Target, the core-binding (CB) domain-containing protein from Halobacteria (possibly one domain of it): MNEQKRLNAFESGTTVREAVRKYLDHRKNDCGLKQTTVDLEKRRLAYLVDYCDDQGINTISELASHDPDKYRSWRRTDAASEVDTLAESTVDSHMKTIVRFVKFARGREDE

Starting binder, a 120-residue nanobody: QVQLVESGGGMVQPGGSLRLSCAASGFDLGRRVMSWVRRAPGKGPEWVSTILSLDDTTSYADSVKGRFTISRDNAKNTLYLQMNSLKPEDTALYYCATISLTGGKVHIHWGQGTQVTVSS

Co-folded model of the target and the binder:
């Protein structure tokens, strides 16, 4: 994989789902992460995909211009677990994966 | 209208098996993160299992790993929980769940649940 050429995968029109798939492949194959870590990131990003579907966010360009605090607020009230509001530390951990993914999709993964 | 209807609960002896079903209507179950949650007597909700929207990757609470299997049949728009090697500690009301966001509001969807009772 040529890391300096990631921008081609995330030009205008690349879908969020396509970008997530490429990000996860990158984390496993290029970064050498264990499958358990990749699966954790996949779970976090699956919720982002559901959010994007509900918000009509289809492309990386649309996602990159979206206010991340709106996603954070949604995730904090996560009802998929049917427990109370997620702890701030749990939400912080999820947001780190989201930020890394967005940086990757914009070609700025090292920042 | 989003609707989830759980079924398949019942009484079973320790070591027994049950298969729970969750029939969905009003949305495409195969495109959403779907979870099973249980509520034991006198306790709050406990997450059991999740199947992901991106693919069918599954995850489980430690207390049920190796004994429970989450799956779905997208043609029937139905979620399943195969429960094997049941223990008295598995006694609970079981719900399937998903969430949506409409008009800036989070909506939690689950049904009335199905009771599982494990006793000798």
């Amino acid at each position: 994989m040529n890391e300096q050429k990631r921008l081609n995968a995330f030009e205008s029109g690349t879908t969020v789902r396509e970008a997530v798939r490429k990000y996860l492949d990158h984390r496993k194959n290029d970064c050498g992460l264990k499958q358990t870590t990749v699966d954790l990131e996949k779970r976090r990003l699956a919720y982002l995909v559901d959010y994007c579907d509900d918000q009509g966010i289809n492309t990386i360009s649309e996602l990159a211009s979206h206010d991340p605090d709106k996603y954070r607020s949604w995730r904090r009230t996560d009802a998929a677990s049917e427990v109370d509001t997620l702890a701030e530390s749990t939400v912080d951990s999820h947001m780190k994966t989201i930020v890394r993914f967005v940086k990757f999709a914009r070609g700025r993964e090292d920042e | 209208q989003v609707q989830l209807v759980e079924s398949g609960g019942g009484m079973v002896q320790p070591g027994g098996s049950l298969r729970l079903s969750c029939a969905a209507s009003g949305f495409d179950l195969g495109r959403r993160v779907m979870s099973w949650v249980r509520r034991a007597p006198g306790k709050g909700p406990e997450w059991v299992s999740t199947i992901l929207s991106l693919d069918d990757t599954t995850s489980y609470a430690d207390s049920v790993k190796g004994r429970f299997t989450i799956s779905r049949d997208n043609a029937k728009n139905t979620l399943y929980l195969q429960m094997n090697s049941l223990k008295p500690e598995d006694t609970a009301l079981y719900y399937c769940a998903t969430i949506s966001l409409t008009g800036g509001k989070v909506h939690i969807h689950w049904g009335q649940g199905t009771q599982v009772t494990v006793s000798s």

The site comprised target helix residues R17, V20, K42, R43, A46, Y47, V49, D50, Y51, D53, D54, Q55, K70, S73, W74 and R75, and loop residues T77 to A80. All structures and outcomes here came from computational prediction, and none was measured experimentally. Numbering is sequential along each chain and follows no antibody scheme. Every replacement was made in the binder, on the best design so far, called the parent sequence.

## Trial 1

V33N, L52W and L101N together ranked far lower than the starting design. Binder V33 (CDR1) had rested against target A46, Y47 and D50, binder L52 (CDR2) against target K42, R43 and A46, and binder L101 (CDR3) against target Y51, Q55 and W74. The variant could not be placed reliably. Added polarity or bulk may have spoiled this packing.

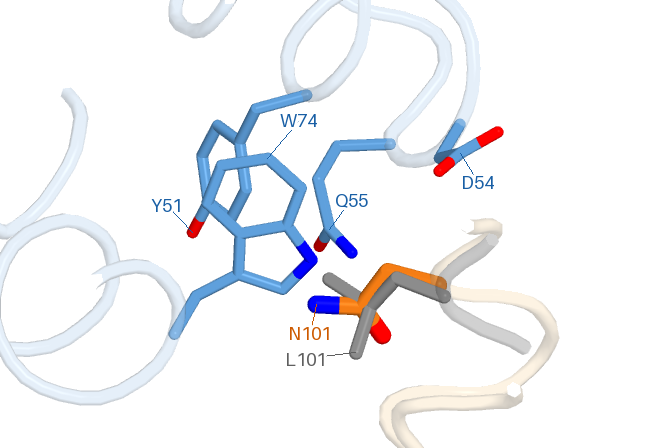
L101N is shown with the old side chain gray, the new one orange, and target Y51, D54, Q55 and W74 blue. In every panel, a dashed line is a polar contact in that particular model; only those that persist from model to model count as bonds in the text.

## Trial 2

With L54D and L101P, predicted affinity was much lower. Binder L54 (CDR2) had occupied a largely nonpolar patch formed by target V20, K42, L45, A46 and V49, where a carboxylate would be costly to bury. Proline may also have disturbed the backbone hydrogen bond from binder 101 to target D54. No dependable pose emerged to confirm either explanation.

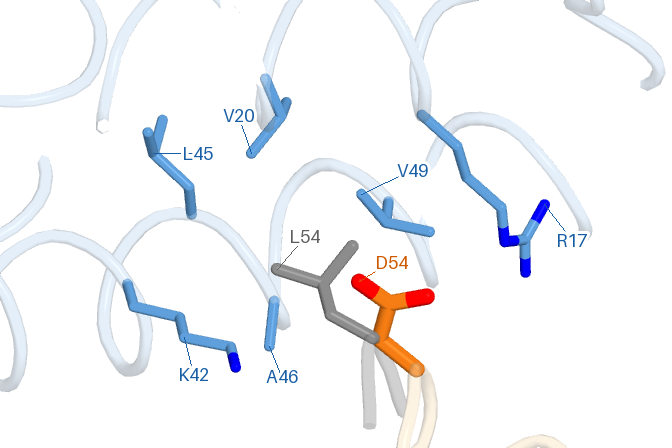
L54D is shown among target V20, K42, L45, A46 and V49.

## Trial 3

S59Q and L101Q ranked higher, and both entered the parent sequence. In CDR2, binder S59 had only grazed target R43, whereas the longer glutamine lay against it and formed a hydrogen bond. Binder Q101 lost contact with target Q55 but kept Y51, W74 and the backbone bond to D54. The added reach at binder 59 plausibly helped, although neither replacement was tested alone.

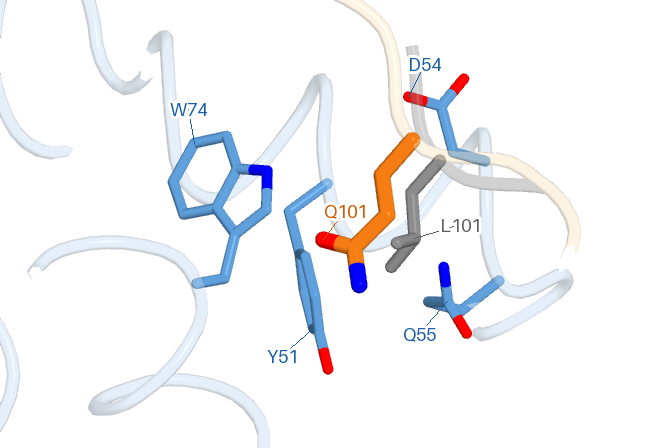
L101Q is shown beside target Y51, D54, Q55 and W74.

## Trial 4

R32S with S35N was predicted to destabilize the complex strongly. In CDR1, binder R32 had formed salt bridges with target D50 and D54, while binder S35 had only brushed target V83. The variant's placement was uncertain, but losing a positive charge beside this acidic surface was a possible cause.

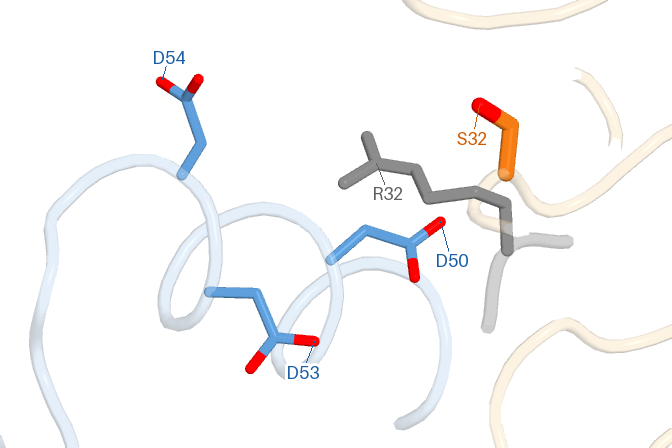
R32S is shown near target D50, D53 and D54.

## Trial 5

R32H, L54Q and Q101D ranked far below the parent sequence. No reliable complex was obtained. The replacements removed the arginine paired with target D50 and D54, put a polar amide at the patch around target A46 and V49, and introduced an acid near target D54. Any of these could have contributed.

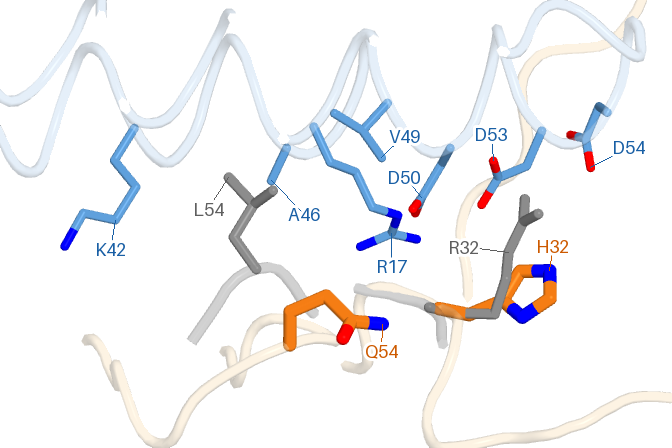
L54Q and R32H are laid onto the earlier design's pose, near target A46, V49, D50 and D54.

## Trial 6

T50Q and I99R were predicted to stabilize the complex and were carried forward. Binder T50 (CDR2) had made no consistent contact, but glutamine reached target Y47 and hydrogen-bonded to it. Binder I99 (CDR3) had touched target W74 and A80. Arginine instead lay along target W74 and T77 and bonded to their backbones, despite the like charge of nearby R75.

The pose shifted, bringing binder V33 onto target W74 and binder L52 onto target Y47, while binder R32 lost its salt bridge to target D50. Longer hydrogen-bond donors seemed to suit these sites, though their separate effects were unresolved.

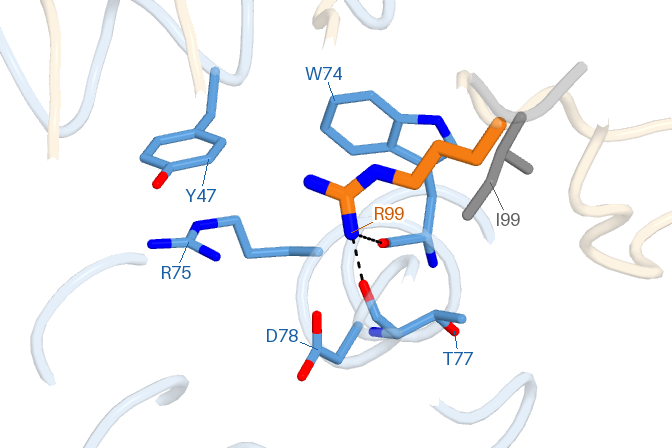
I99R is shown near target W74, R75 and T77, with the old binder laid onto the new pose.

## Trial 7

T58V and Q101L ranked lower than the parent sequence. Binder 58 (CDR2) had no persistent target contact with either side chain. Binder Q101 had by now acquired hydrogen bonds to target Y51 and the K70 backbone, which leucine exchanged for packing around Y51, D54 and Q55. The decline could have reflected those lost bonds or an indirect effect of T58V.

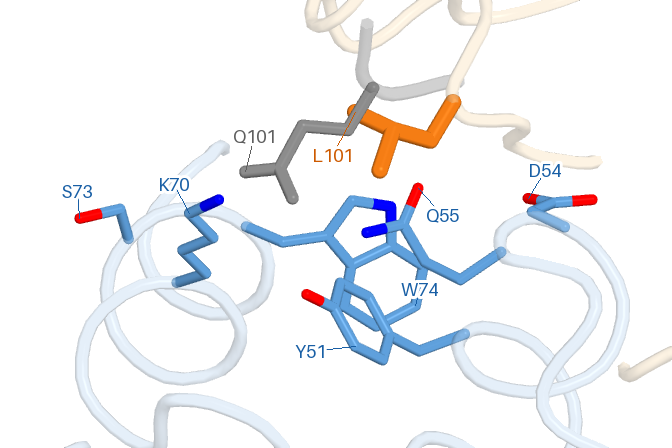
Q101L is shown among target Y51, D54, Q55, K70 and W74.

## Trial 8

Predicted affinity was lower with T58V and R99K. Lysine preserved the arginine's contacts with target W74 and T77, so the edited positions offered no direct explanation. Elsewhere, binder V33 left target W74 and binder Q59 lost a hydrogen bond to target Y47. T58V, shared with the previous trial, was a possible but unproven cause.

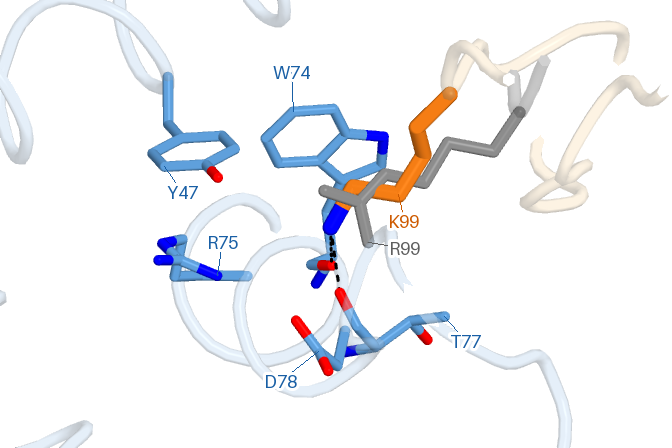
R99K is shown beside target W74, R75 and T77.

## Trial 9

V33I, S53T and S100I ranked much lower. Binder I33 sat against target A46, Y47 and D50, whereas valine had met W74. In CDR2, binder T53 kept a side-chain hydrogen bond to target D50 but lacked serine's bond to target R17 and its backbone bond to D50. Binder 100 (CDR3) lost a marginal contact with target D54. The added bulk may have prevented close seating against the helix.

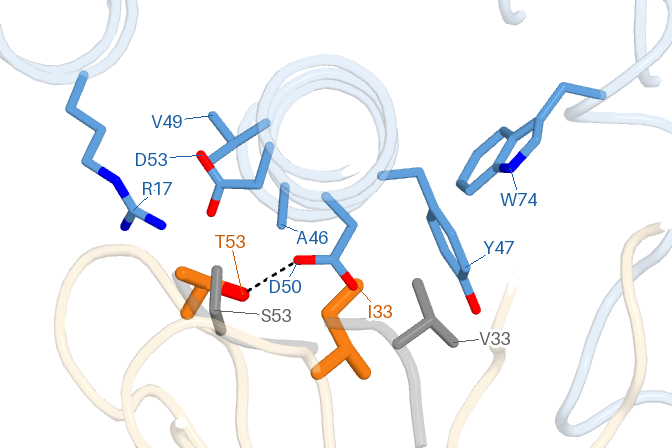
S53T and V33I are shown with target R17, A46, Y47, D50 and W74.

## Trial 10

For R32K with L54M, predicted affinity was far lower. Binder K32 formed a salt bridge with target D54, and binder M54 contacted target V20, A46 and V49 in place of K42 and A46. These reasonable contacts did not explain the drop. Losses elsewhere may have mattered more, as binder R31, V33 and Q50 gave up packing with target D53, W74 and Y47, respectively.

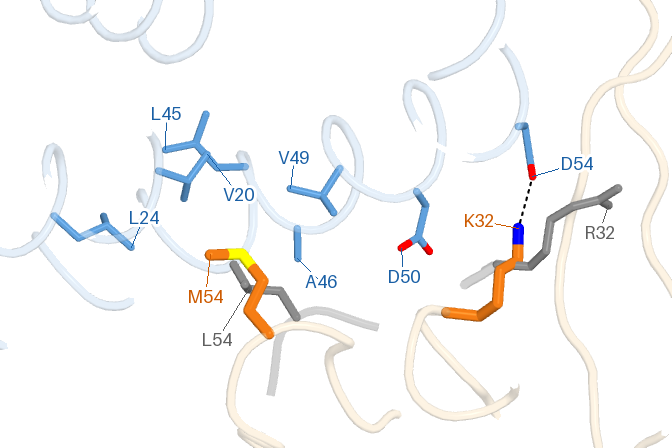
L54M and R32K are shown with target V20, A46, V49, D50 and D54.

## Trial 11

R32T and S53P were predicted to destabilize the complex greatly, and no trustworthy pose resulted. Binder R32 had been only lightly engaged, whereas binder S53 had hydrogen-bonded to target R17 and D50. Proline has neither a hydroxyl nor a backbone NH, making the loss of those bonds a plausible cause, although R32T may also have contributed.

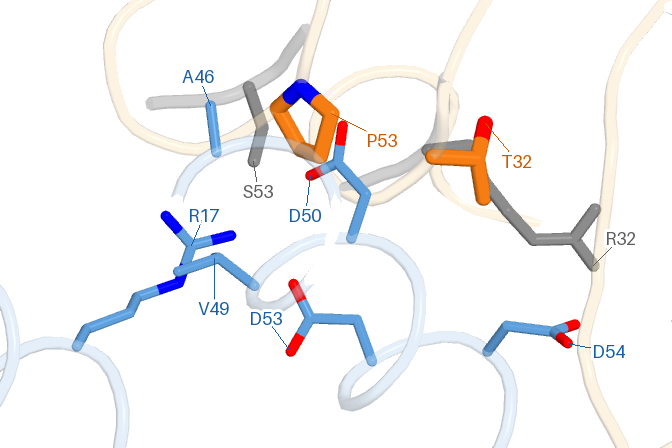
S53P and R32T are laid onto the earlier design's pose, near target R17, D50 and D54.

## Trial 12

The pair R31H and Q101E ranked far lower. Binder R31 (CDR1) had formed a salt bridge with target D53, while histidine made only a backbone bond to target R17. Binder E101 bonded to target Q55 but lost glutamine's bonds to Y51 and K70. Both replacements made the binder more negative beside target D53 and D54, which was probably unfavorable.

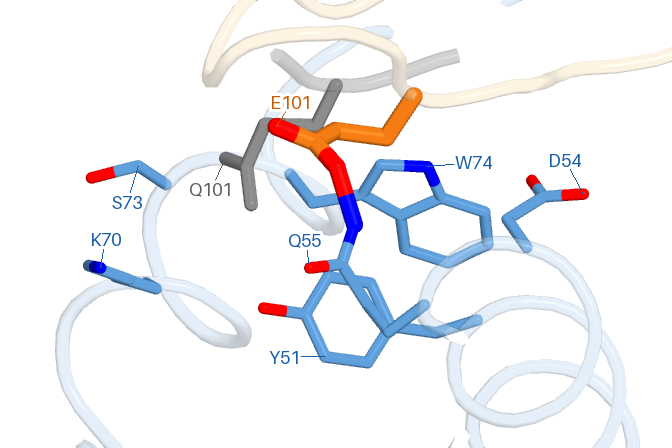
Q101E is shown among target Y51, D54, Q55, K70 and W74.

## Trial 13

R31Y and V33T gave a much lower predicted affinity. Binder Y31 made a backbone bond to target R17 but could not maintain the salt bridge with D53. Binder T33 hydrogen-bonded to target D50 and lacked valine's contact with W74, while binder Q50 and L52 lost their packing with target Y47. The new polar bonds apparently did not compensate.

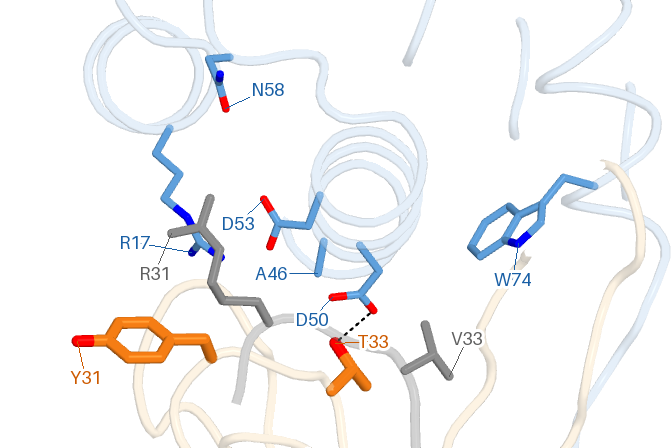
R31Y and V33T are shown with target R17, D50, D53 and W74.

## Trial 14

S35V with S53R ranked far beneath the parent sequence, and its binding mode was unresolved. Binder S35 had no regular partner on the target. Binder S53 had bridged target R17 and D50, where arginine may have been too large and repelled by R17. An effect of S35V within the nanobody could not be excluded.

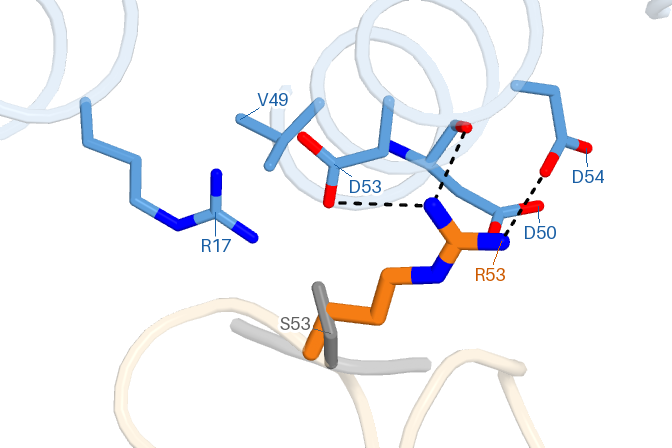
S53R is shown near target R17, V49, D50 and D53.

## Trial 15

R31Q and T57P were predicted to destabilize the complex. Binder Q31 still touched target D53 but, being neutral, formed no salt bridge. Binder 57 (CDR2) lost a faint contact with target R43, and binder Q50 and Q59 lost interactions with target Y47. Either the missing charge or a proline-induced change in CDR2 could have been responsible.

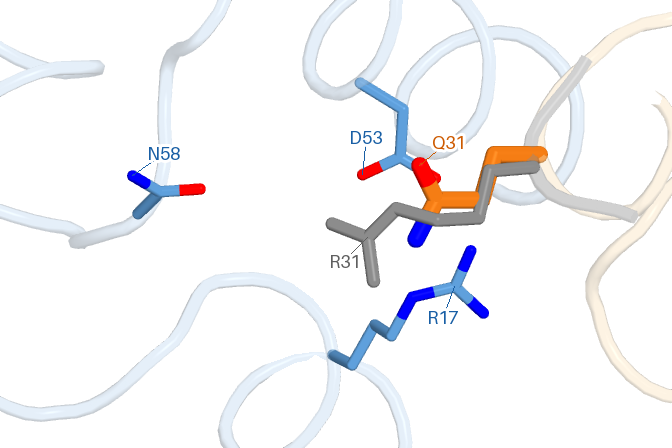
R31Q is shown beside target R17, D53 and N58.

## Trial 16

With R32L and V106K, the design ranked far lower. Binder V106 (CDR3) had rested on target W74 and T77, a surface that may suit a compact nonpolar group better than lysine. R32L also removed a positive charge near target D50 and D54. The modelled pose was too uncertain to distinguish these effects.

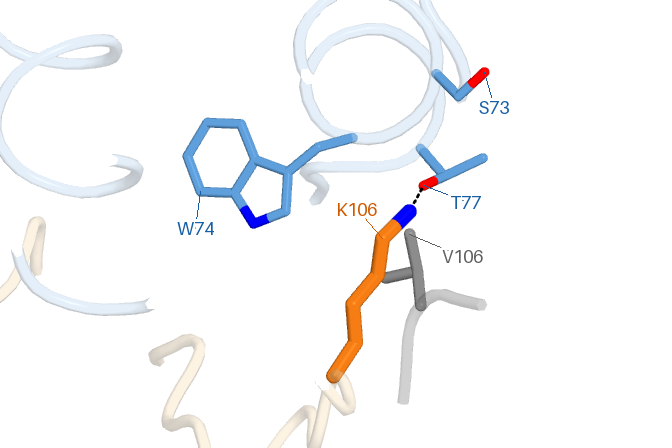
V106K is shown beside target S73, W74 and T77.

## Trial 17

T57I, R99K and Q101L ranked far higher, and all three were retained. Binder I57 lay against target K42, whereas threonine had scarcely reached R43. Binder K99 kept the bonds to the backbones of target W74 and T77. Binder L101 fitted against target Y51, Q55 and K70 and retained its backbone bonds to D54 and Q55.

Isoleucine may have suited the aliphatic part of target K42, but T57I was never tested alone. R99K and Q101L had each ranked lower alongside T58V, so their individual value also remained unsettled.

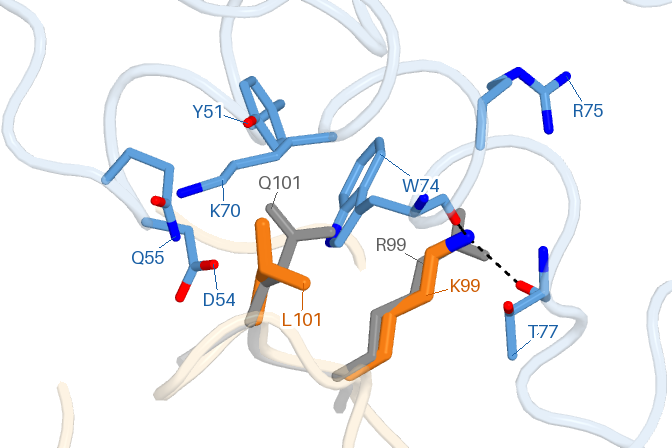
Q101L and R99K are shown with target Y51, D54, Q55, K70, W74 and T77.

## Final design and target preferences

The best design came from trial 17: QVQLVESGGGMVQPGGSLRLSCAASGFDLGRRVMSWVRRAPGKGPEWVSQILSLDDITQYADSVKGRFTISRDNAKNTLYLQMNSLKPEDTALYYCATKSLTGGKVHIHWGQGTQVTVSS

It ranked far higher than the starting design and had a confidently predicted interface. Its net replacements were T50Q, T57I, S59Q and I99K, with position 101 restored to leucine.

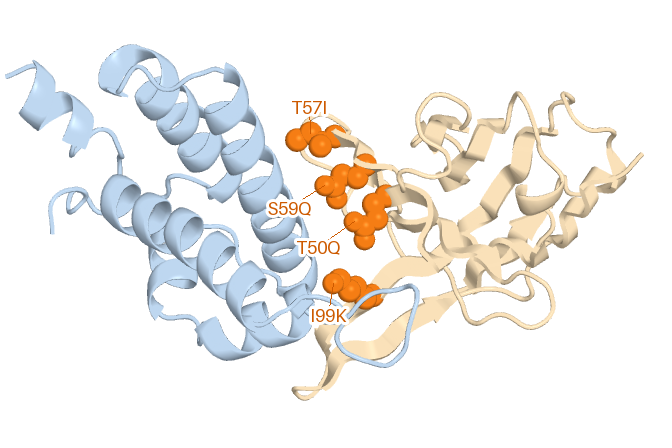
The whole final complex is shown with the target pale blue, the binder pale orange, and side chains that differ from the start as orange spheres.

Along the target helix from K42 to D53, the predictions favored aliphatic binder residues L52, L54 and I57 over target K42, A46 and Y47, with binder D55 pairing with target K42. Glutamines at binder 50 and 59 supplied hydrogen bonds to target Y47. The favored designs also kept a small hydroxyl at binder 53 between target R17 and D50, valine at binder 33 against target D50 and W74, and arginine at binder 31 opposite target D53.

In CDR3, the predictions favored a long, positive donor at binder 99 for the backbones of target W74 and T77, a neutral leucine or glutamine at binder 101 beside target Y51, and valine at binder 106 against target W74.

They disfavored variants with acids at binder 54 or 101, polar residues at 33 or 54, larger residues or proline at 53, lysine at 106, or valine at 58. Every variant lacking binder R31 or R32 also ranked lower, even when R32 made little contact. Because all replacements were made in combination, these preferences for single positions remained inferences.